User: The target is an RNA-binding S4 domain protein from Acidobacteriota.

Target sequence: MRLDLFLKKVLIIKRRTLSQELIKSGRVFVNGSIAKPGKDIKEGDIIIFPLRKKKLTIKVKQIPKGNVKKGDELNYYEVLKEENIDE

Starting nanobody, numbered sequentially: EVQLVESGGGLVQAGGSLRLSCAASGFTISSYINYWYRQAPGKEREWVAAIFTNGGTTYADSVKGRFTISRDNSKNTVYLQMNSLKPEDTAVYYCNVIRLGSRRSAAQYWGQGTQVTVSS

Predicted complex (target, then binder):
Amino acid sequence: MRLDLFLKKVLIIKRRTLSQELIKSGRVFVNGSIAKPGKDIKEGDIIIFPLRKKKLTIKVKQIPKGNVKKGDELNYYEVLKEENIDE
Amino acid sequence: EVQLVESGGGLVQAGGSLRLSCAASGFTISSYINYWYRQAPGKEREWVAAIFTNGGTTYADSVKGRFTISRDNSKNTVYLQMNSLKPEDTAVYYCNVIRLGSRRSAAQYWGQGTQVTVSS
């Protein structure tokens, strides 16, 4: 599944276009590499990205096969850490 | 100039131990999230462990209980203690650091890697 779609599907980012803008900003990393919106995401991948005033590190648990209900999103990823963004 | 240098790799018998070092110069390593990755021949790069800016640690399931990541700020160095090594731990181990700012760019550095070979 594309990274930009994954972030939207698991309810991290509300719209796919916002997900693409975030990824294109050069501040999203997958397994230590700067990511492109079309990066294929698989189970076990580590994604680092800014969201609001935080930087998040998540591990992908599973790829959604359909719509994800609010409250079920943590079936799909684990939040390893949230840290304040350094200004 | 900015550098990350891994060291401490080598050949070791199964069940043995190694300690990898990731020494930083030109920046303060504790301001960055440090990650260890590894890559075996013919495989994709695999995450191993992380130490966050506040000192919190997390590990991949395959290494939990055997590997310990730590940081010594006075030496500007991150360590990966690897115990109970298995042949499947054979890989090039890479140190990576990332710092996210509020501006549009991020700072990232990679080391060159250090080879770990675990023989049966």
């Amino acid at each position: 599944m594309r990274l930009d779609l994954f972030l939207k599907k698991v309810l991290i980012i509300k719209r796919r276009t916002l997900s693409q803008e975030l990824i294109k900003s050069g501040r999203v990393f997958v397994n230590g590499s700067i990511a492109k919106p079309g990066k294929d995401i698989k189970e076990g991948d580590i994604i680092i990205f800014p969201l609001r005033k935080k930087k998040l590190t998540i591990k992908v648990k599973q790829i959604p096969k359909g719509n994800v209900k609010k409250g079920d999103e943590l079936n799909y990823y684990e939040v390893l850490k949230e840290e304040n963004i350094d200004e | 100039e900015v550098q990350l240098v891994e060291s401490g790799g080598g050949l070791v018998q199964a069940g043995g131990s190694l300690r990898l070092s990731c020494a930083a110069s030109g920046f303060t390593i504790s301001s960055y999230i440090n990650y260890w990755y590894r890559q075996a021949p013919g495989k994709e790069r695999e995450w191993v462990a992380a130490i966050f800016t506040n000192g919190g640690t997390t590990y991949a399931d395959s290494v939990k209980g055997r590997f310990t990541i730590s940081r010594d700020n006075s030496k500007n160095t991150v360590y990966l203690q690897m115990n109970s090594l298995k042949p499947e731990d054979t890989a090039v181990y890479y140190c990576n650091v990332i710092r996210l700012g509020s501006r549009r760019s991020a700072a990232q550095y990679w080391g060159q890697g250090t080879q770990v070979t675990v023989s049966s």

Reply: Every structure and outcome here is computed by prediction, and no binding has been measured.

User: Does the variant with aspartate in place of Asn54 outperform the starting nanobody?

Reply: Yes, it is predicted to bind better and becomes the working design. The start has no reliable pose, whereas Asp54 in CDR2 forms a salt bridge with target Lys81. That attraction probably outweighs repulsion from nearby target Glu83.

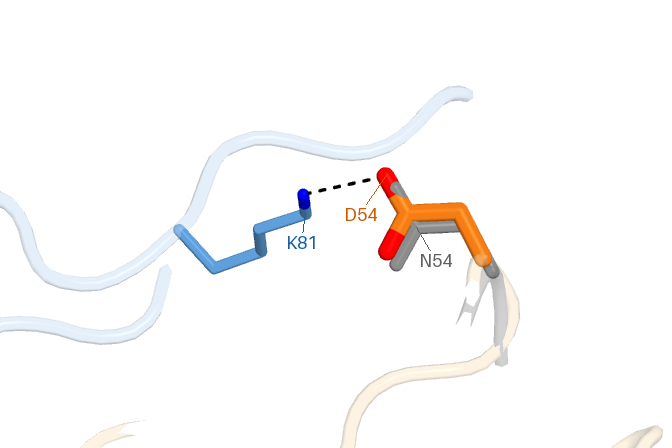
Aspartate in place of Asn54 beside Lys81, with the old side chain gray, the new orange and target residues blue. Only one of the repeated predictions is pictured each time, with dashes for its possible hydrogen bonds; some don't hold up in repeat predictions, and the text doesn't count them.

User: True or false: proline in place of Ile33, serine in place of Gly56 and valine in place of Leu100 weaken binding.

Reply: False, predicted binding is far stronger, and all three carry forward. Ser56 adds a hydrogen bond to target Lys81. In CDR3, Val100 trades leucine's packing on target Arg27 and Phe49 for Phe29, and bonds backbone to backbone with target Asp86. Pro33 in CDR1 only grazes the target. This variant cannot divide the credit.

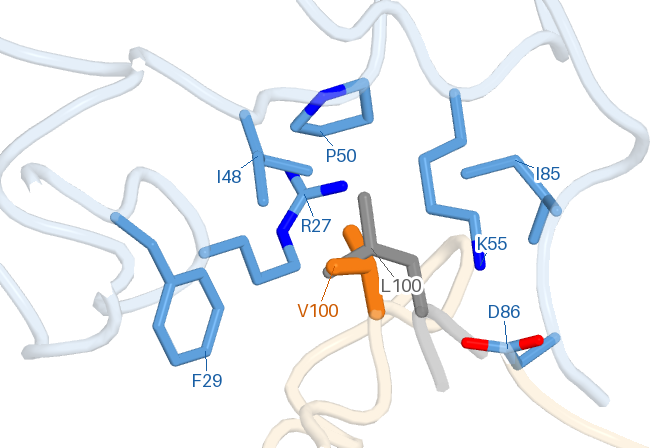
Valine in place of Leu100, with target Phe29, Pro50, Lys55 and Asp86.

User: So if I introduce arginine in place of Ser105, does binding go down?

Reply: No, predicted binding holds steady, and the working design stays. Neither side chain makes lasting contact from this CDR3 position.

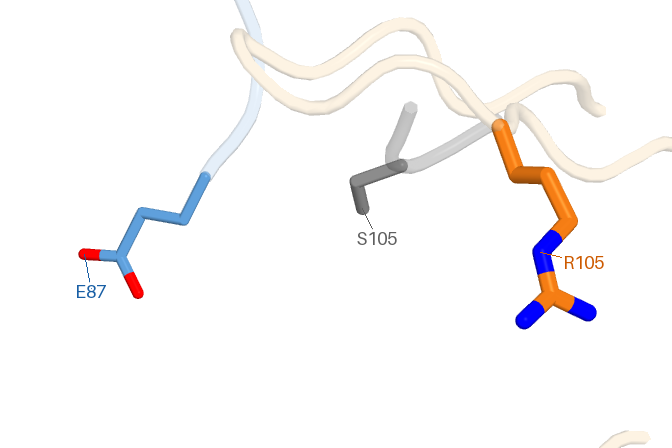
Arginine in place of Ser105, with target Glu87.

User: Where does a variant stand with arginine in place of both Gly101 and Ser105, and glycine in place of Ala106?

Reply: Ahead in predicted binding, so it becomes the working design. Arg101 adds a salt bridge with target Glu87, and Arg105 now rests on target Gly26 and Ile34. Gly106 gives up alanine's packing for a backbone bond with target Gly26. Since Arg105 alone made little difference, the other swaps probably contribute.

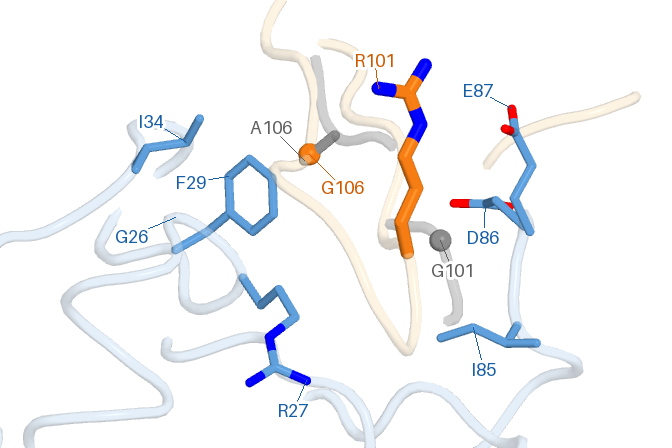
Arginine in place of Gly101 and glycine in place of Ala106, with target Gly26 and Glu87.

User: Is valine in place of Ile98, tyrosine in place of Arg101 and glutamine in place of Gly106 an upgrade?

Reply: No, it is a large predicted downgrade. The shorter Val98 no longer reaches target Gly32, and uncharged Tyr101 loses the salt bridge to target Glu87. Gln106 gains contacts with target Arg27 and Phe29, apparently without compensating.

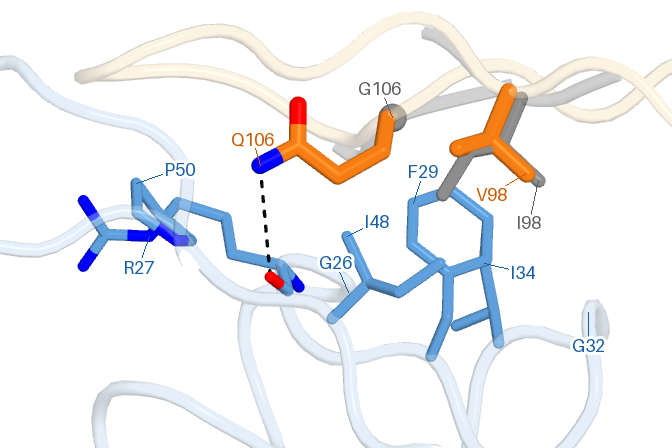
Valine in place of Ile98 and glutamine in place of Gly106, with target Arg27, Phe29 and Gly32.

User: Would histidine in place of Thr53, leucine in place of Ala107 and serine in place of Gln108 bind better or worse?

Reply: Worse than the working design, by prediction. His53 keeps only threonine's backbone bond to target Glu83. Ser108 exchanges glutamine's bonds to target Ser33 and Ile34 for one to Gly32, while Leu107 stays peripheral. The lost hydrogen bonds may explain it.

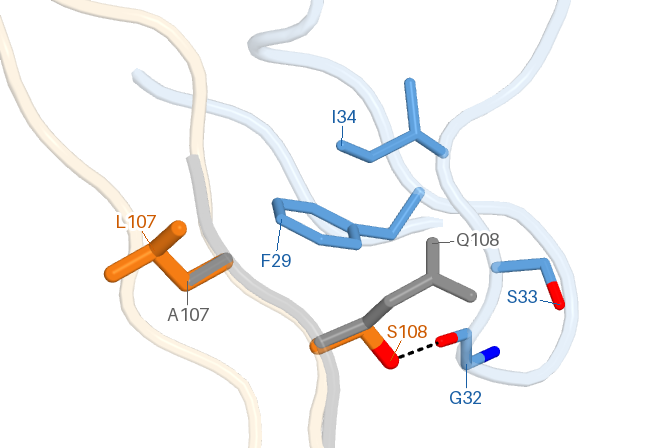
Serine in place of Gln108 and leucine in place of Ala107, with target Phe29, Gly32, Ser33 and Ile34.

User: Does phenylalanine in place of Tyr35, tyrosine in place of Val100 and tryptophan in place of Arg104 outperform the working design?

Reply: No, it is predicted to underperform. Tyr100 loses valine's backbone bonds to target Asp86 and Glu87, perhaps because its ring displaces the loop. Phe35 still packs against target Ile48, and position 104 remains marginal.

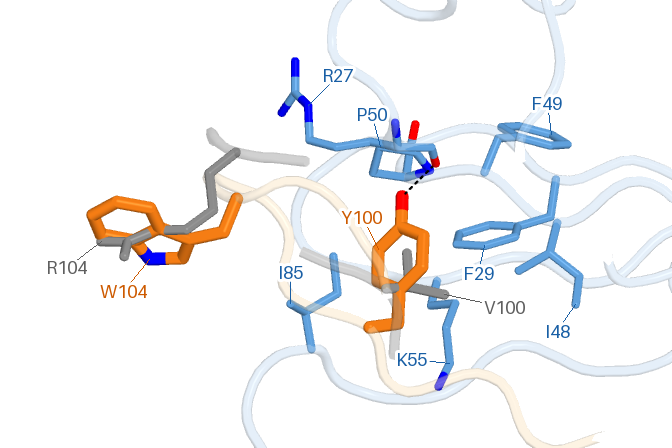
Tyrosine in place of Val100 and tryptophan in place of Arg104, with target Arg27, Phe29 and Pro50.

User: True or false: glycine in place of Asn96, isoleucine in place of Val100 and asparagine in place of Ser102 weaken binding.

Reply: True, it is predicted to be much weaker. Gly96 cannot make asparagine's side-chain bond to target Gly32. Asn102 loses serine's bonds to target Arg27 and Glu87, and Ile100 also releases Glu87. Together these probably loosen CDR3.

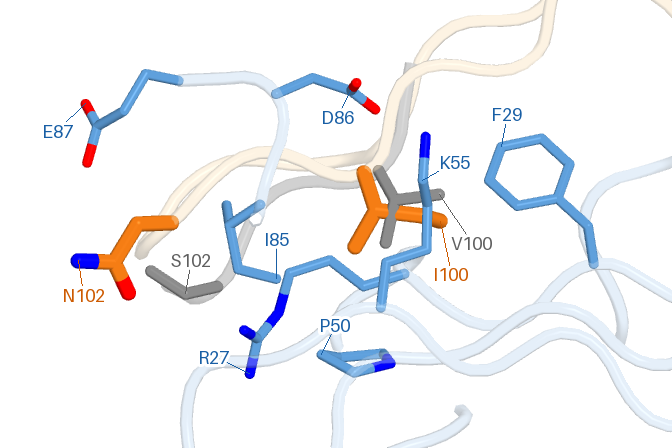
Isoleucine in place of Val100 and asparagine in place of Ser102, with target Arg27, Asp86 and Glu87.

User: If I introduce leucine in place of Phe52, tyrosine in place of Thr58 and glutamate in place of Ile98, does binding go down?

Reply: Yes, predicted binding drops sharply, leaving no reliable pose. Phe52 had rested on target Thr57, Lys81 and Glu83, and Ile98 on target Phe29, Gly32 and Ile48. Charge on that greasy patch is a plausible cause, though not isolated.

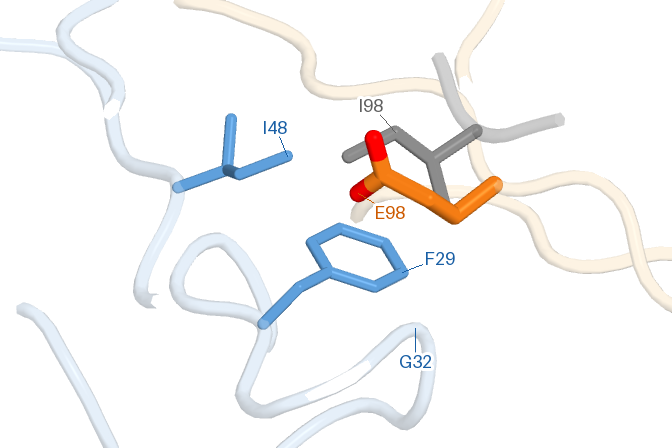
Glutamate in place of Ile98, with target Phe29, Gly32 and Ile48.

User: Where does tryptophan in place of Arg103 stand?

Reply: Far behind the working design in predicted binding. Arginine only brushed target Arg27, while tryptophan packs against target Arg27, Pro50, Leu51 and Ile85. But binder Arg45 and Asn96 lose hydrogen bonds and Val100 leaves target Phe29, suggesting the bulky ring disturbs the wider fit.

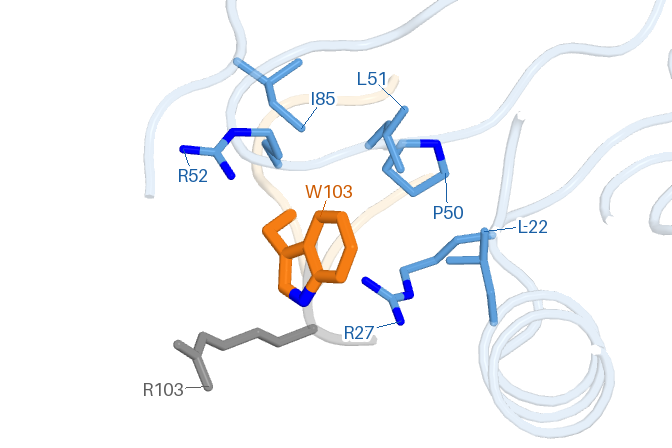
Tryptophan in place of Arg103 near target Arg27, Pro50, Leu51 and Ile85, with the old binder overlaid on the new pose.

User: Is tyrosine in place of both Phe52 and Asp54, with glutamate in place of Arg105, an upgrade?

Reply: No, it is a steep predicted downgrade, with no dependable pose. Tyr54 cannot form the salt bridge to target Lys81, a likely factor, though the added hydroxyl at 52 and reversed charge at 105 may also matter.

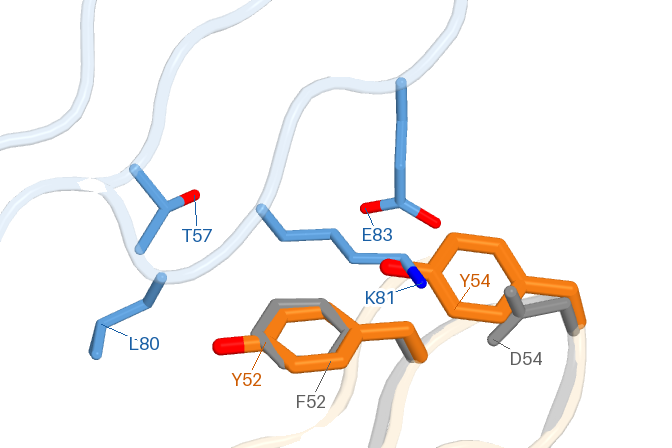
Tyrosine in place of Phe52 and Asp54 near target Thr57, Lys81 and Glu83, with the variant overlaid on the earlier pose.

User: Would arginine in place of Gln108 bind better or worse?

Reply: Worse, in the prediction. Glutamine hydrogen-bonds to target Ser33 and the Ile34 backbone, which arginine merely skims. The amide's length and bonding pattern seem to suit this spot.

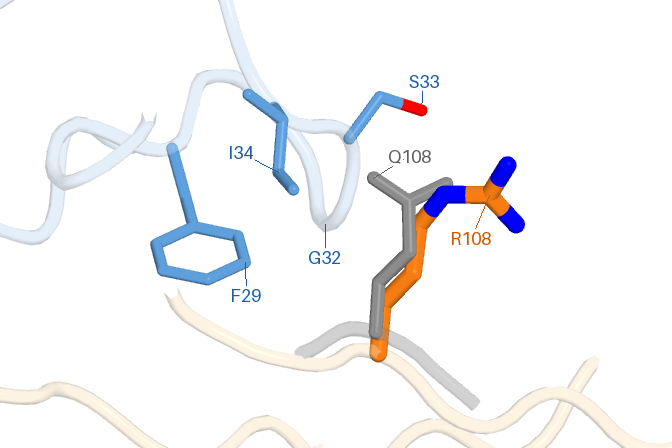
Arginine in place of Gln108, with target Ser33 and Ile34.

User: Does tryptophan in place of Tyr32, glycine in place of Ser56 and phenylalanine in place of Ile98 outperform the working design?

Reply: No, it is predicted to underperform by a wide margin. Each swap sheds a target contact: Trp32 with Asp86, Gly56 with Lys81 and Phe98 with Gly32. The larger rings evidently bring no extra packing.

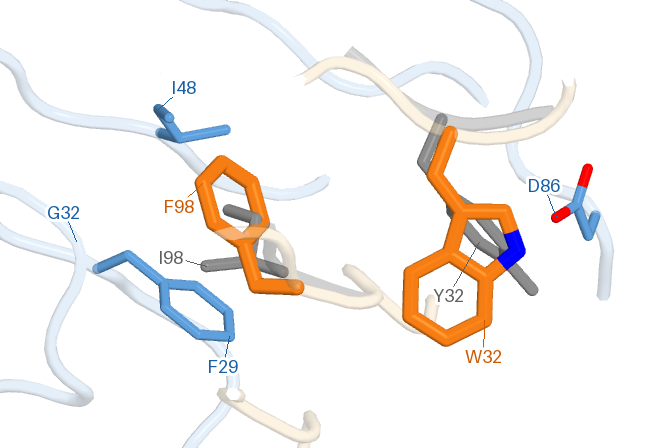
Phenylalanine in place of Ile98 and tryptophan in place of Tyr32, with target Phe29, Gly32, Ile48 and Asp86.

User: True or false: isoleucine in place of Pro33, threonine in place of Ser56 and serine in place of Arg105 weaken binding.

Reply: True, predicted binding is far weaker. Ser105 loses target Ile34, but Thr56 keeps the bond to target Lys81, and Ile33 packs on target Lys55 as proline now does. These local changes hardly explain so large a fall.

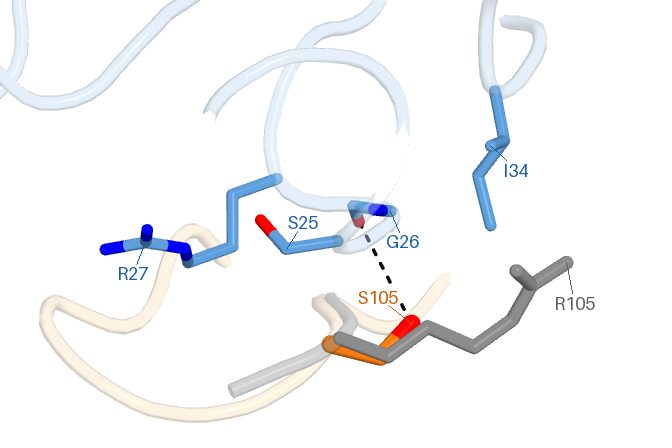
Serine in place of Arg105, with target Gly26 and Ile34.

User: So if I introduce only isoleucine in place of Pro33, does binding go down?

Reply: Yes, predicted binding falls steeply. Contact with target Lys55 survives, but binder Tyr32, Arg45 and Trp47 lose their contacts with target Asp86, Ser33 and Lys59, respectively. Proline's rigid ring probably shapes CDR1 so that the surrounding surface fits.

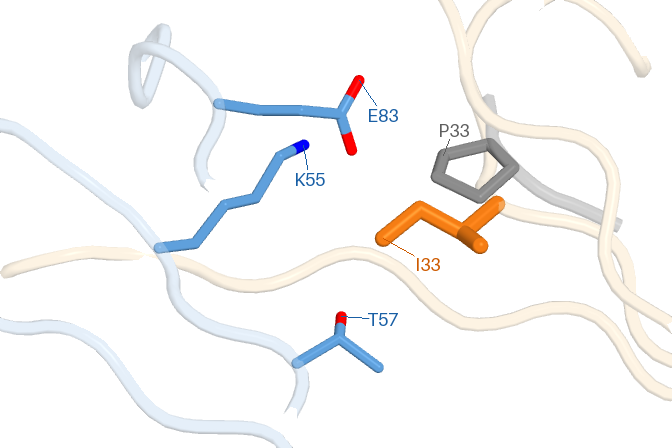
Isoleucine in place of Pro33, with target Lys55, Thr57 and Glu83.

User: Where does the variant with glutamine in place of Phe52, isoleucine in place of Thr53 and glutamate in place of Arg103 stand?

Reply: Far behind in predicted binding. The pose shifts, and none of the new residues holds a contact. Losing both the aromatic packing and threonine's bonds to target Glu83 plausibly unseats CDR2.

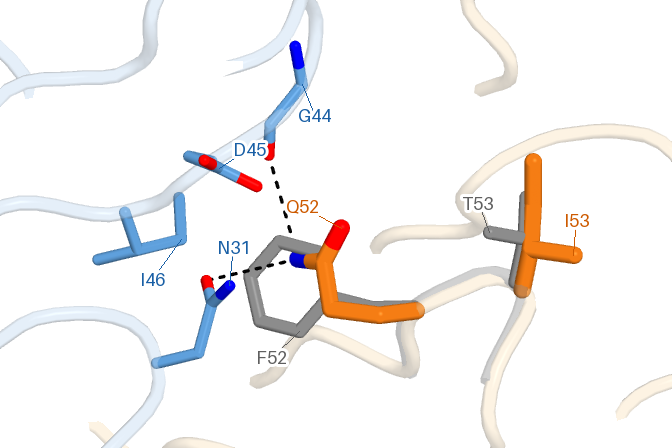
Glutamine in place of Phe52 and isoleucine in place of Thr53, with target Asn31, Gly44, Asp45 and Ile46, and the old binder overlaid on the new pose.

User: Is lysine in place of Arg99 an upgrade?

Reply: No, it is a predicted sideways move, and the working design stays. Lysine loses arginine's salt bridge to target Glu87, perhaps cheaply because binder Arg101 also pairs with that residue.

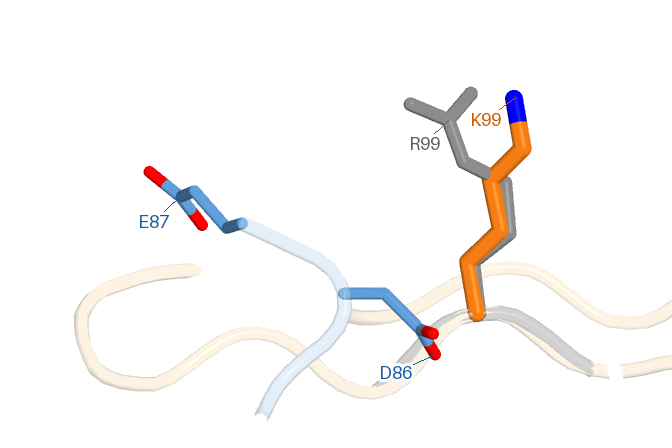
Lysine in place of Arg99, with target Asp86 and Glu87.

User: Which design is best overall, and what does this target want?

Reply: The working design with Pro33, Asp54, Ser56, Val100, Arg101, Arg105 and Gly106 has a confidently modelled interface and far better predicted binding than the start.

Its sequence: EVQLVESGGGLVQAGGSLRLSCAASGFTISSYPNYWYRQAPGKEREWVAAIFTDGSTTYADSVKGRFTISRDNSKNTVYLQMNSLKPEDTAVYYCNVIRVRSRRRGAQYWGQGTQVTVSS

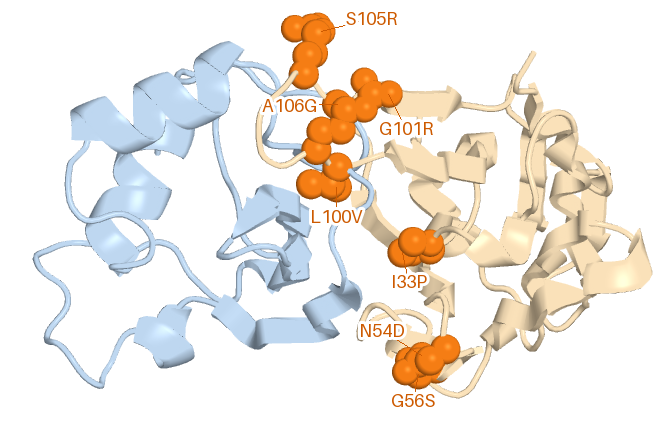
The final complex, target pale blue and binder pale orange, with side chains changed from the start as orange spheres.

The predictions favor rigid proline at binder position 33 and glutamine's amide at 108, both supported by single swaps.

Grouped swaps suggest the rest. CDR2 suits aromatic Phe52, a hydroxyl at 53 for target Glu83, and acidic Asp54 and small polar Ser56 for target Lys81. CDR3 suits compact hydrophobic Ile98 and Val100 against target Phe29, Ile48 and Pro50, with hydrogen-bonding Asn96 and Ser102, flexible Gly106, and a positive charge at 101 for target Glu87. Framework Tyr37, Arg45, Trp47 and Trp110 add contacts but were never varied.

The predictions disfavor tryptophan at 103 and, less certainly, charge at 98 or rings at 98 and 100. Above all, they argue against gaining local packing at the expense of hydrogen bonds elsewhere.